The target is the TolA protein from Desulfovibrionaceae, of which the chain below may be a single domain, and the binder is an 84-residue minibinder.

Target sequence: MAQKTKAELEAEAKAKAEAEKKEKAELKAEAKAEAKAEFEAEAKAKVEAEAKAKAEAELETKEPEVEKMHKIIIPSSAEFDGKEDVFLNANGRRFQIQRDVEVEVPKIVINVLKDAVKTEQITDEAGRITGTRDVRRYPFQTLDD

Starting binder sequence: SPKYKVYEDNPRFDKLDDLLRKYGYYNDPDVQHNASYFYYYAADVPADEYEDYLKIFKRYLKEGDKEGFVEELKRLYRELKRRR

Here is the predicted structure of the unmutated complex.
């Protein structure tokens, strides 16, 4: 029966203490991560529930609104695809607008058309670039009174 | 009566929109113009083909090559238009 030396007993004790410290740290980290995940999930669920309840209350008490429409014409152009319909993304609402005819559009479409600019170079008589200007990509005519 | 259409949203459009926001191009007018045409014509391409386009676009956007990205959008939507 071999006796454990003093060095072997000290090594075993140190290894045990280190394992216990590591296990405790792992359990603490796991508990903290779980508590954080639970808190974030509960906060998200509360925010979603409050947003849903608010939207439902506003729908019940808010009078119907009529979106104001504006009459415009977008002329064709000589540019490539200048005779195709105009395809716009107005903050996630995606529109397909015929050219050369009167079209009724909401104001958000008009805002996108105004913001749709391209930069053109300005040249002198010698063909030198002297500056730039912004021009509307889709010139349009307003027909409203 | 209105003569515009609202075309149906497609979950694949969110993937490119997310890239445009990530690299700061979502509000660029030239990008929006050409992306809107690409969305319309790319709505029905096979999913693996669409993912290949996103890889190409990501390269341009990561390198900050706006002109190359816009030209690639134009090339692709004009090709997709011809397939119709």
């Amino acid at each position: 029966m071999a006796q454990k030396t003093k060095a072997e007993l000290e090594a075993e004790a140190k290894a045990k203490a280190e394992a216990e410290k590591k296990e405790k740290a792992e359990l603490k980290a796991e508990a903290k991560a779980e508590a954080k995940a639970e808190f974030e999930a509960e906060a998200k669920a509360k925010v979603e529930a409050e947003a849903k309840a608010k939207a439902e209350a506003e729908l019940e008490t808010k009078e119907p609104e009529v979106e104001k429409m504006h009459k415009i014409i977008i002329p064709s152009s000589a540019e490539f695809d200048g005779k195709e319909d105009v395809f716009l993304n107005a903050n996630g609402r995606r529109f397909q607008i015929q050219r050369d005819v009167e079209v009724e559009v909401p104001k958000i479409v008009i805002n996108v058309l105004k913001d749709a600019v391209k930069t053109e170079q300005i040249t002198d008589e010698a063909g030198r670039i002297t500056g730039t200007r912004d021009v509307r990509r889709y010139p349009f005519q307003t027909l409203d009174d | 009566s209105p003569k515009y259409k609202v075309y149906e949203d497609n979950p694949r459009f969110d993937k490119l929109d997310d890239l445009l926001r990530k690299y700061g191009y979502y509000n660029d007018p030239d990008v929006q113009h050409n992306a809107s045409y690409f969305y319309y014509y790319a709505a029905d391409v096979p999913a693996d083909e669409y993912e290949d386009y996103l890889k190409i676009f990501k390269r341009y956007l990561k390198e900050g090559d706006k002109e190359g990205f816009v030209e690639e959008l134009k090339r692709l939507y004009r090709e997709l238009k011809r397939r119709r």

Nothing here was tested at the bench: the structures, and every effect on binding, are a model's predictions.

The first variant carries a single mutation, Lys81Gly, in the binder's helix 4. If Lys81Gly is made, binding to the target is predicted to be poorer. In the starting design, which is also the first working design, Lys81 lies against the target's Glu84 and forms a salt bridge with it. Glycine has no side chain to offer, and the model no longer places this contact with confidence. The likely reason is the loss of a positive charge facing an acidic residue. The working design stays as it is.

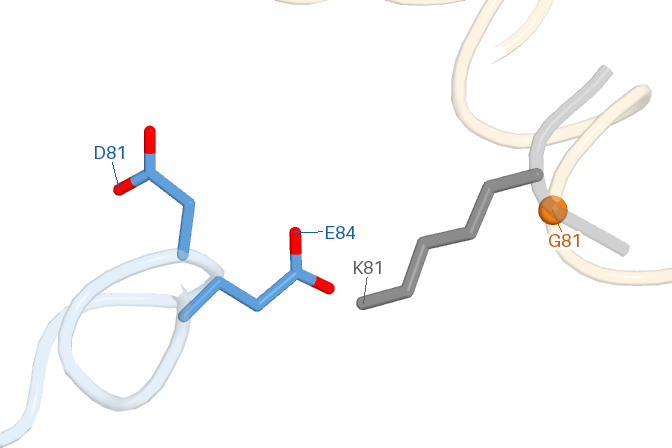
Close-up of Lys81Gly with the target's Asp81 and Glu84; the old side chain is gray, the new one orange and the target's residues blue. Each close-up shows one of several predicted models, with close polar atoms joined by dashes; the discussion ignores those that don't recur across predictions.

The next variant pairs two mutations in helix 2, Pro29Glu/Tyr40Ser. Together they likely make a looser binder than the working design. Pro29 sits against the target's Val117, while Tyr40 covers Phe87 and Gln96. Neither replacement is given a reliable position at the interface. Serine is far smaller than tyrosine and has no ring to lay against Phe87, which may account for part of the loss. Because the two changes arrive together, the share owed to Glu29 can't be separated out. Neither is kept.

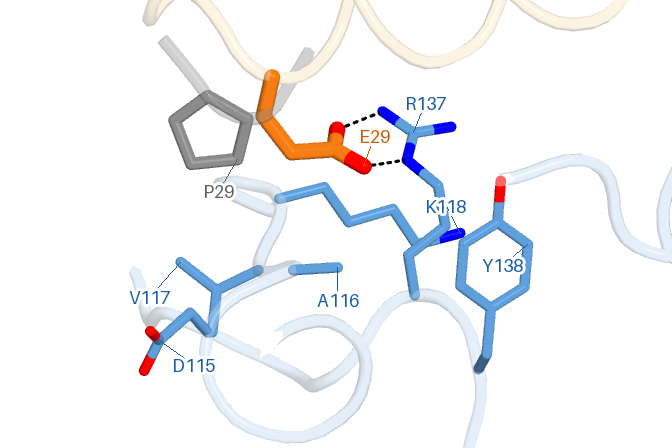
Close-up of Pro29Glu with the target's Asp115, Ala116, Val117, Lys118, Arg137 and Tyr138.

Now a triple variant: Phe13Thr in helix 1, Tyr26Phe in a loop and Pro29Asn in helix 2. Phe13Thr/Tyr26Phe/Pro29Asn vs. the working design: weaker, according to the model. Beforehand, Phe13 packs against the target's Arg94, Pro29 touches Val117, and Tyr26 makes only slight contact with Asn89 and Gly92. Afterwards none of the three new side chains can be placed with certainty. A plausible contributor is the swap of a broad aromatic ring for a small threonine beside Arg94, but the variant doesn't isolate it. The working design is again unchanged.

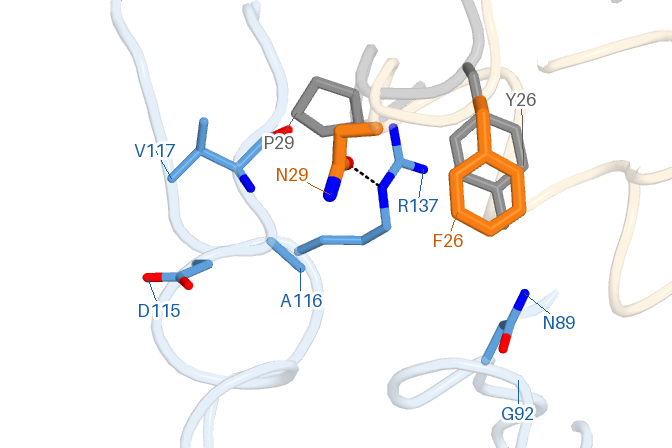
Close-up of Pro29Asn and Tyr26Phe with the target's Asn89, Gly92, Asp115, Ala116, Val117 and Arg137.

Val6Glu comes alone, in the binder's first strand. It seems that this mutation, when placed in the working design, is favorable to predicted binding. Val6 only packs on the target's Phe95. Glu6 keeps that contact and adds a salt bridge with Arg93, so the probable gain is a negative charge set beside a positive one. The neighbors shift as well. The binder's Lys3 now pairs backbone to backbone with Gln98, and Tyr7 hydrogen-bonds to Gln96 and packs on it. In exchange, Tyr4 gives up Val103 and Glu104, and Lys5 no longer packs on Gln96. Glu6 is carried forward in the new working design.

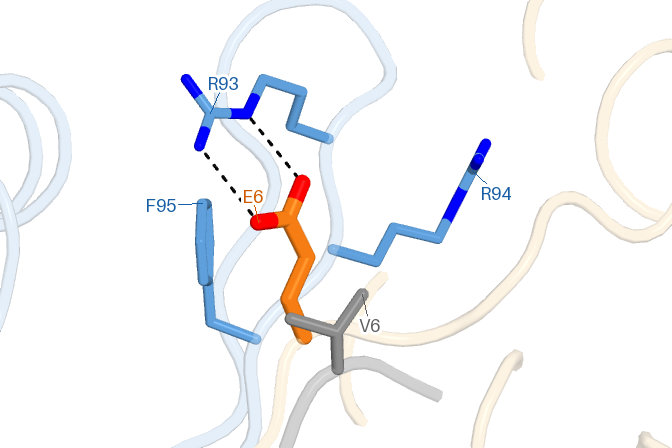
Close-up of Val6Glu with the target's Arg93, Arg94 and Phe95.

The following variant changes two strand residues and one in helix 2: Lys5Val/Glu6Val/His33Arg. Under these three mutations, predicted affinity for the target goes down by a large margin. Glu6Val restores the original valine and so removes the partner of Arg93. His33 packs on the target's Arg137 and Tyr138 and hydrogen-bonds to Tyr138; an arginine there brings a positive charge toward Arg137. Lys5 had been pairing with Gln96 through its backbone. None of these contacts is modelled confidently any more. Lost attraction at one site and added repulsion at another would both fit, but the blame can't be divided. All three are dropped.

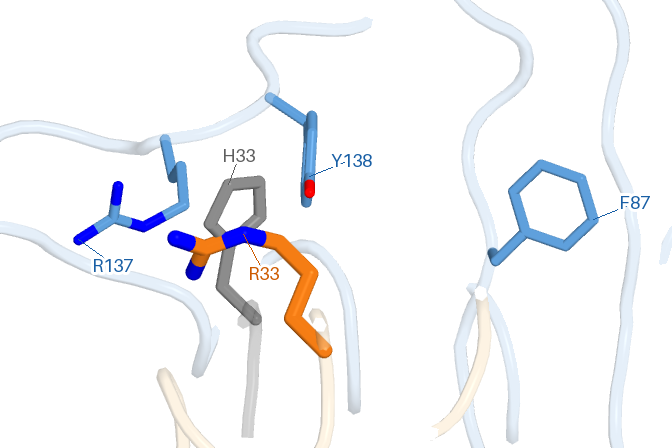
Close-up of His33Arg with the target's Phe87, Arg137 and Tyr138.

Position 6 returns in the pair Glu6Gln/Pro29Met. Introducing the two into the binder strongly lowers its predicted affinity for the target. Glutamine is nearly the size of glutamate but carries no charge, so it can't form a salt bridge with Arg93. Methionine is a flexible, greasy side chain placed near Val117, where proline had been packing. The model gives neither one a dependable position. The missing charge at position 6 is a reasonable suspect, though Met29 may contribute. Glu6 and Pro29 both remain.

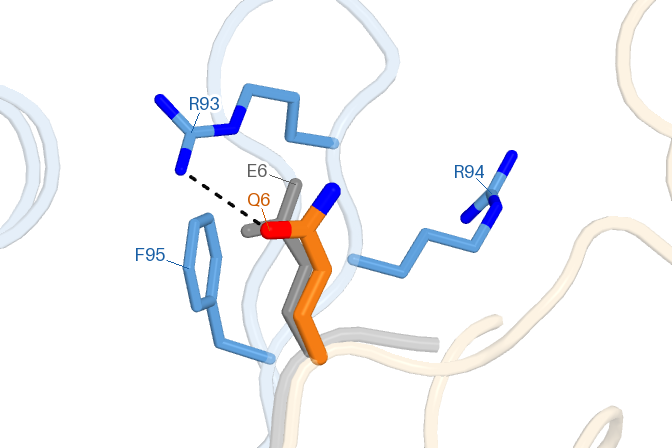
Close-up of Glu6Gln with the target's Arg93, Arg94 and Phe95.

Next come Tyr39His in helix 2 and Arg78Asn in helix 4. If Tyr39His/Arg78Asn is made, binding to the target is predicted to be comparable. Contacts do thin out: Tyr39 packs on the target's Arg94, whereas His39 only grazes it, and Arg78 packs on Phe80, whereas Asn78 finds no lasting partner. Even so, the prediction hardly moves, which suggests that neither contact carries much weight here, unless one change offsets the other. With no gain to bank, the working design is retained.

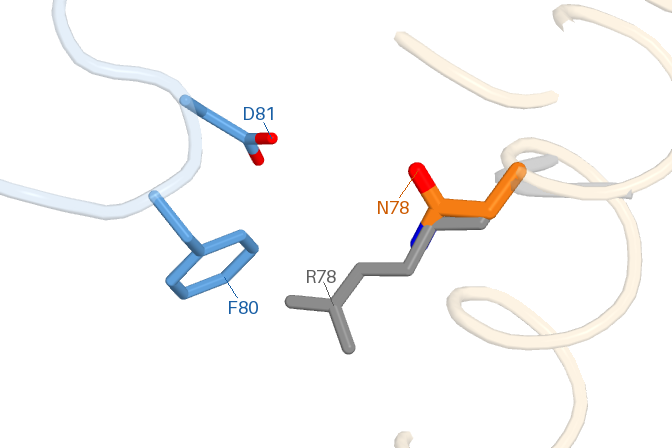
Close-up of Arg78Asn with the target's Phe80 and Asp81.

Glu6Arg/Asp17Ile alters two acidic residues, one in strand 1 and one in helix 1. The pair likely makes the binder much looser than the working design. Glu6 forms a salt bridge with the target's Arg93, and Asp17 forms one with Arg94. Arginine at position 6 reverses the charge and would tend to repel Arg93, while isoleucine at 17 simply has no charge to give. Neither new residue is confidently placed. This is the expected direction when a basic patch loses its acidic partners, although the individual contributions stay unknown. Both acids are kept.

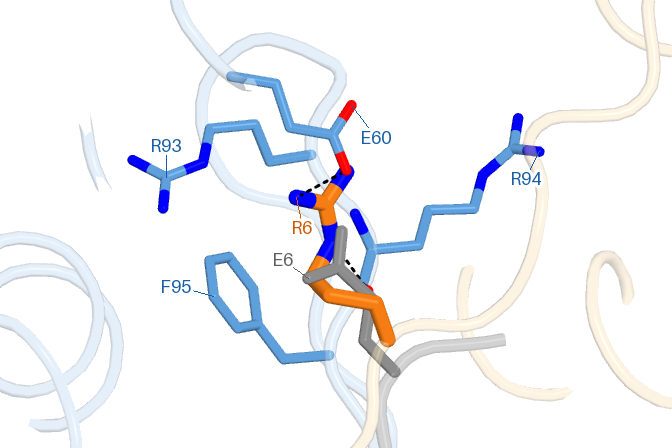
Close-up of Glu6Arg with the target's Glu60, Arg93, Arg94 and Phe95.

Glu6Arg now appears with a different companion, His33Arg. Glu6Arg/His33Arg vs. the working design: far weaker, by prediction. Here both mutations place a positive charge near a target arginine, Arg93 in one case and Arg137 in the other. The established contacts, including the hydrogen bond from His33 to Tyr138, are no longer seen reliably. Like charges in proximity offer a simple explanation. Still, each of these two arginines has been tried only alongside other changes, so neither is condemned by itself. The working design stands.

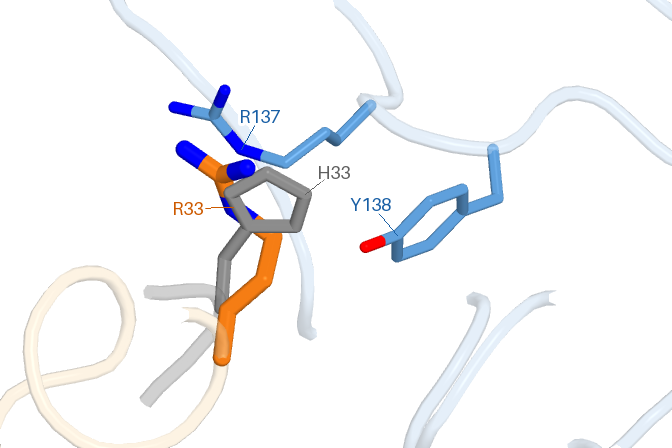
Close-up of His33Arg with the target's Arg137 and Tyr138.

Three mutations follow near the binder's N-terminal end: Lys3Leu, Glu6Met and Phe13Pro. It seems that Lys3Leu/Glu6Met/Phe13Pro, when placed in the working design, is unfavorable to predicted binding. This time the new contacts can be read. Leu3 packs on the target's Val103, but the backbone pairing with Gln98 disappears. Met6 still touches Arg93 and Phe95 without the salt bridge, and Pro13 loses Arg94. Nearby, Tyr4 trades Val105 and Pro106 for Glu104, and Ser36 loses Leu88. Greasy contact at position 6 apparently doesn't make up for the missing charge, though the other two mutations cloud that reading. None is adopted.

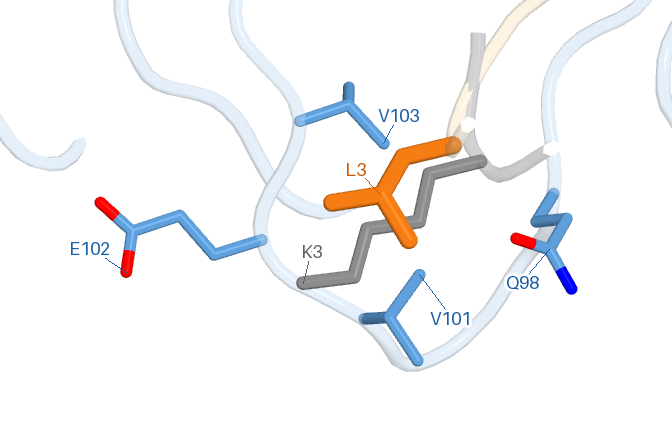
Close-up of Lys3Leu with the target's Gln98, Val101, Glu102 and Val103.

Tyr4Phe/Pro29Asp joins a strand 1 change to one in helix 2. Under this pair, predicted affinity for the target goes up. Phe4 still packs on Phe95, Val105 and Pro106, and it adds Ile97; a ring without a hydroxyl suits such apolar company. Asp29 keeps the contact with Val117, reaches Ala116, and has its side chain hydrogen-bond to the backbone of Val117, something proline's side chain can't do. Either change could be responsible, or both. The two go forward together into the new working design.

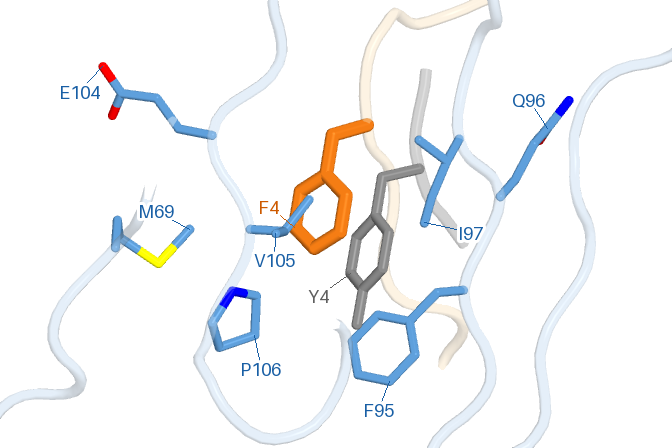
Close-up of Tyr4Phe with the target's Met69, Phe95, Gln96, Ile97, Glu104, Val105 and Pro106.

Consider Glu6Asp in strand 1 with Tyr37Lys in helix 2. Introducing Glu6Asp/Tyr37Lys into the binder markedly lowers its predicted affinity for the target. Aspartate keeps the negative charge but is one carbon shorter, so it may not reach Arg93 as well. Tyr37 packs on Glu84 and Phe87, and its side chain hydrogen-bonds to the backbone of Asp85. Lysine could be drawn to the acids nearby, yet it has no ring for Phe87. Neither replacement is modelled in a trustworthy position, and their effects can't be told apart. Glu6 and Tyr37 stay.

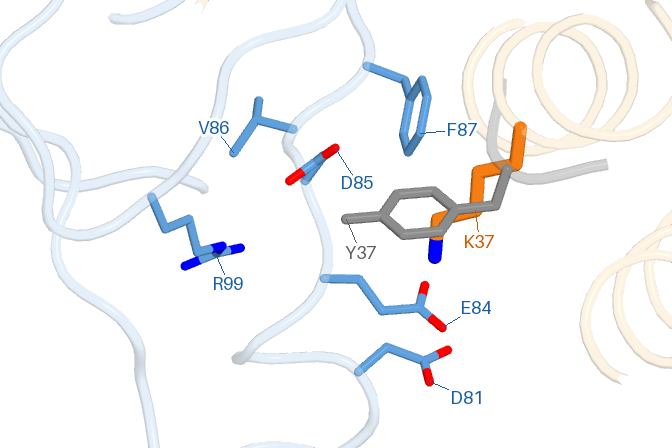
Close-up of Tyr37Lys with the target's Asp81, Glu84, Asp85, Val86, Phe87 and Arg99.

Arg21His/Asp29Trp mutates helix 1 and helix 2. If it is made, binding to the target is predicted to be poorer. Arg21 packs on the target's Lys52 despite their like charges, and His21 has no lasting contact. Trp29 finds new surface at Val112, Asp115 and Ala116, but it loses Val117 and the hydrogen bond to that residue's backbone. The binder's Lys3 also gains Val101. A bulky aromatic ring evidently isn't an automatic improvement at position 29, although His21 may share in the loss. Arg21 and Asp29 are retained.

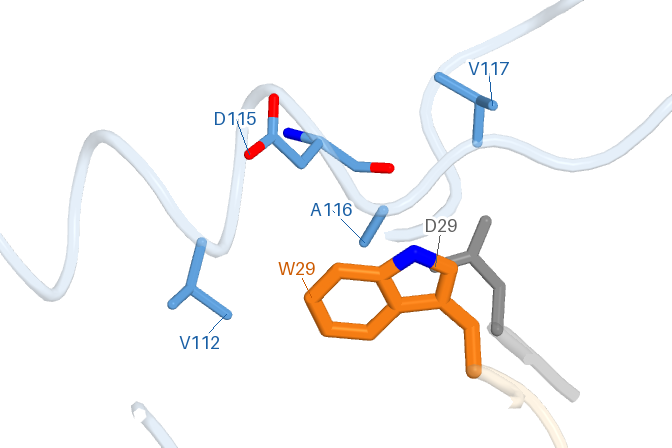
Close-up of Asp29Trp with the target's Val112, Asp115, Ala116 and Val117.

Glu63Lys is a lone mutation in helix 3. It likely makes the binder neither tighter nor looser than the working design. Glu63 has no steady contact with the target, and neither does Lys63. Even a full reversal of charge seems to matter little when the side chain is away from the interface. The working design keeps its glutamate.

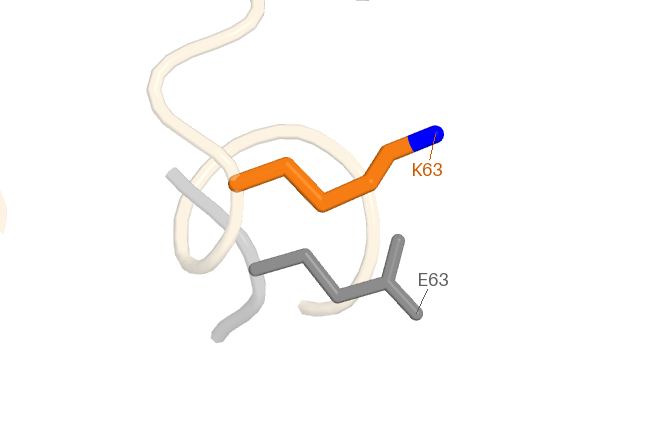
Close-up of Glu63Lys, with no target residue close enough to be drawn.

Tyr41Leu, in helix 2, is also made alone. Tyr41Leu vs. the working design: equivalent in predicted binding. Tyr41 hydrogen-bonds to the target's Glu84; Leu41 can't, and it makes no steady contact of its own. The neighboring Tyr37 also stops packing on Glu84. That these losses cost nothing noticeable suggests the hydrogen bond is worth little in this setting. The tyrosine stays, since leucine offers no advantage.

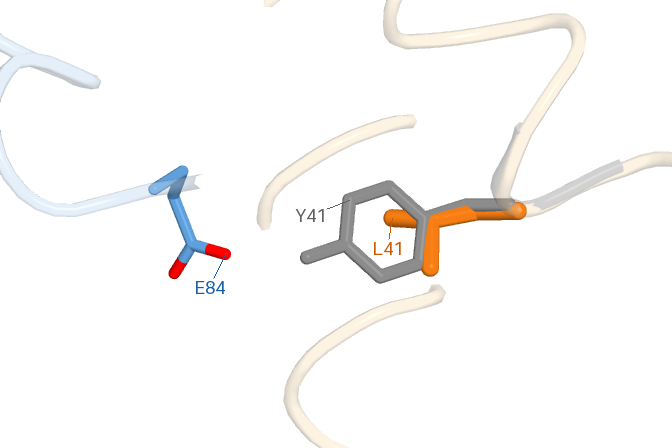
Close-up of Tyr41Leu with the target's Glu84.

Another triple variant spans strand 1, helix 2 and helix 4: Lys5Gln/Tyr39Ile/Tyr77Trp. It seems that this set, when placed in the working design, is favorable to predicted binding. Gln5 preserves the backbone pairing with Gln96, and now also hydrogen-bonds to it and packs on it, a natural match of two polar side chains. Ile39 still packs on Arg94. Trp77 packs on Asp81, which Tyr77 barely reached. Elsewhere, the backbone of Pro2 hydrogen-bonds to Gln96, Lys3 packs on Val101, and Tyr41 packs on Phe87. The credit belongs to the set rather than to any one member. All three enter the new working design.

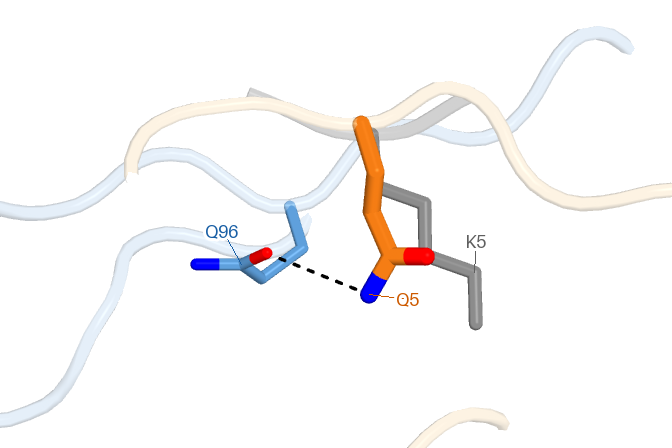
Close-up of Lys5Gln with the target's Gln96.

Asp9Pro changes a loop residue on its own. Under Asp9Pro, predicted affinity for the target holds steady. In the starting design Asp9 forms a salt bridge with Arg94, but in the current working design it has no steady contact, and Pro9 has none either. With nothing at the interface to lose, a neutral result makes sense. Asp9 is left in place.

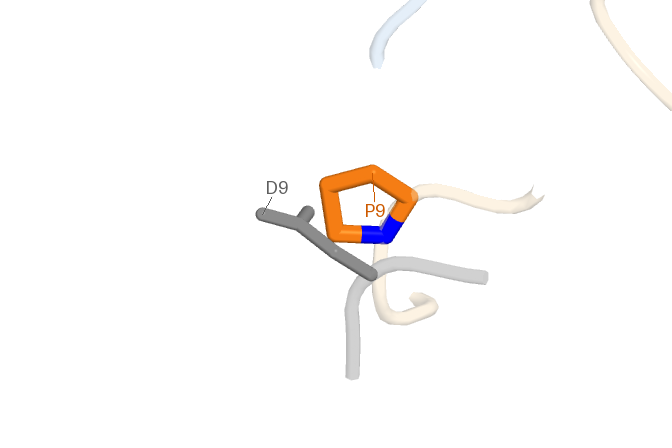
Close-up of Asp9Pro, with no target residue close enough to be drawn.

The best design overall is therefore the working design that carries Tyr4Phe, Lys5Gln, Val6Glu, Pro29Asp, Tyr39Ile and Tyr77Trp. It is predicted to bind far better than the starting design.

Final binder sequence: SPKFQEYEDNPRFDKLDDLLRKYGYYNDDDVQHNASYFIYYAADVPADEYEDYLKIFKRYLKEGDKEGFVEELKRLWRELKRRR

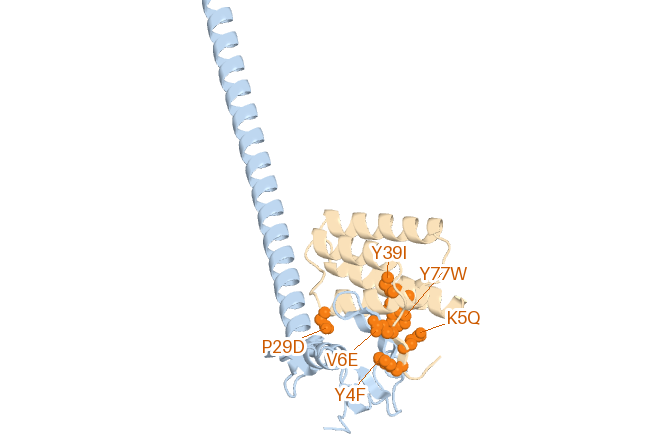
The whole final complex, with the target in pale blue, the binder in pale orange, and the side chains that differ from the start as orange spheres.

What, then, does this target want from a binder? The predictions favor an edge strand, binder residues 3 to 7, that pairs with the target's backbone around Arg94 to Gln98. Within it, position 4 wants an aromatic ring against Phe95, Ile97, Val105 and Pro106, and position 5 seems to suit a glutamine facing Gln96. Position 6 wants glutamate beside Arg93. Its gain over valine is seen in isolation; glutamine, methionine, arginine and aspartate all appear only in poorer combinations.

Charge should complement the target's surface. Asp17 answers Arg94 and Asp30 answers Arg137, while Lys81 answers Glu84, and losing Lys81 alone is predicted to hurt. In helix 2, keep the aromatic residues Tyr37 and Tyr40 over Phe87, and His33 by Tyr138. Aspartate looks best at position 29, where it can hydrogen-bond to the backbone of Val117, though it has been judged only in company.

Avoid placing extra positive charge near Arg93 or Arg137, and avoid trading the rings over Phe87 for small or charged side chains. Expect little from positions 9 and 63, which don't touch the target, and some tolerance at 41. Not every contact counts equally: the model prizes some and shrugs at the loss of others.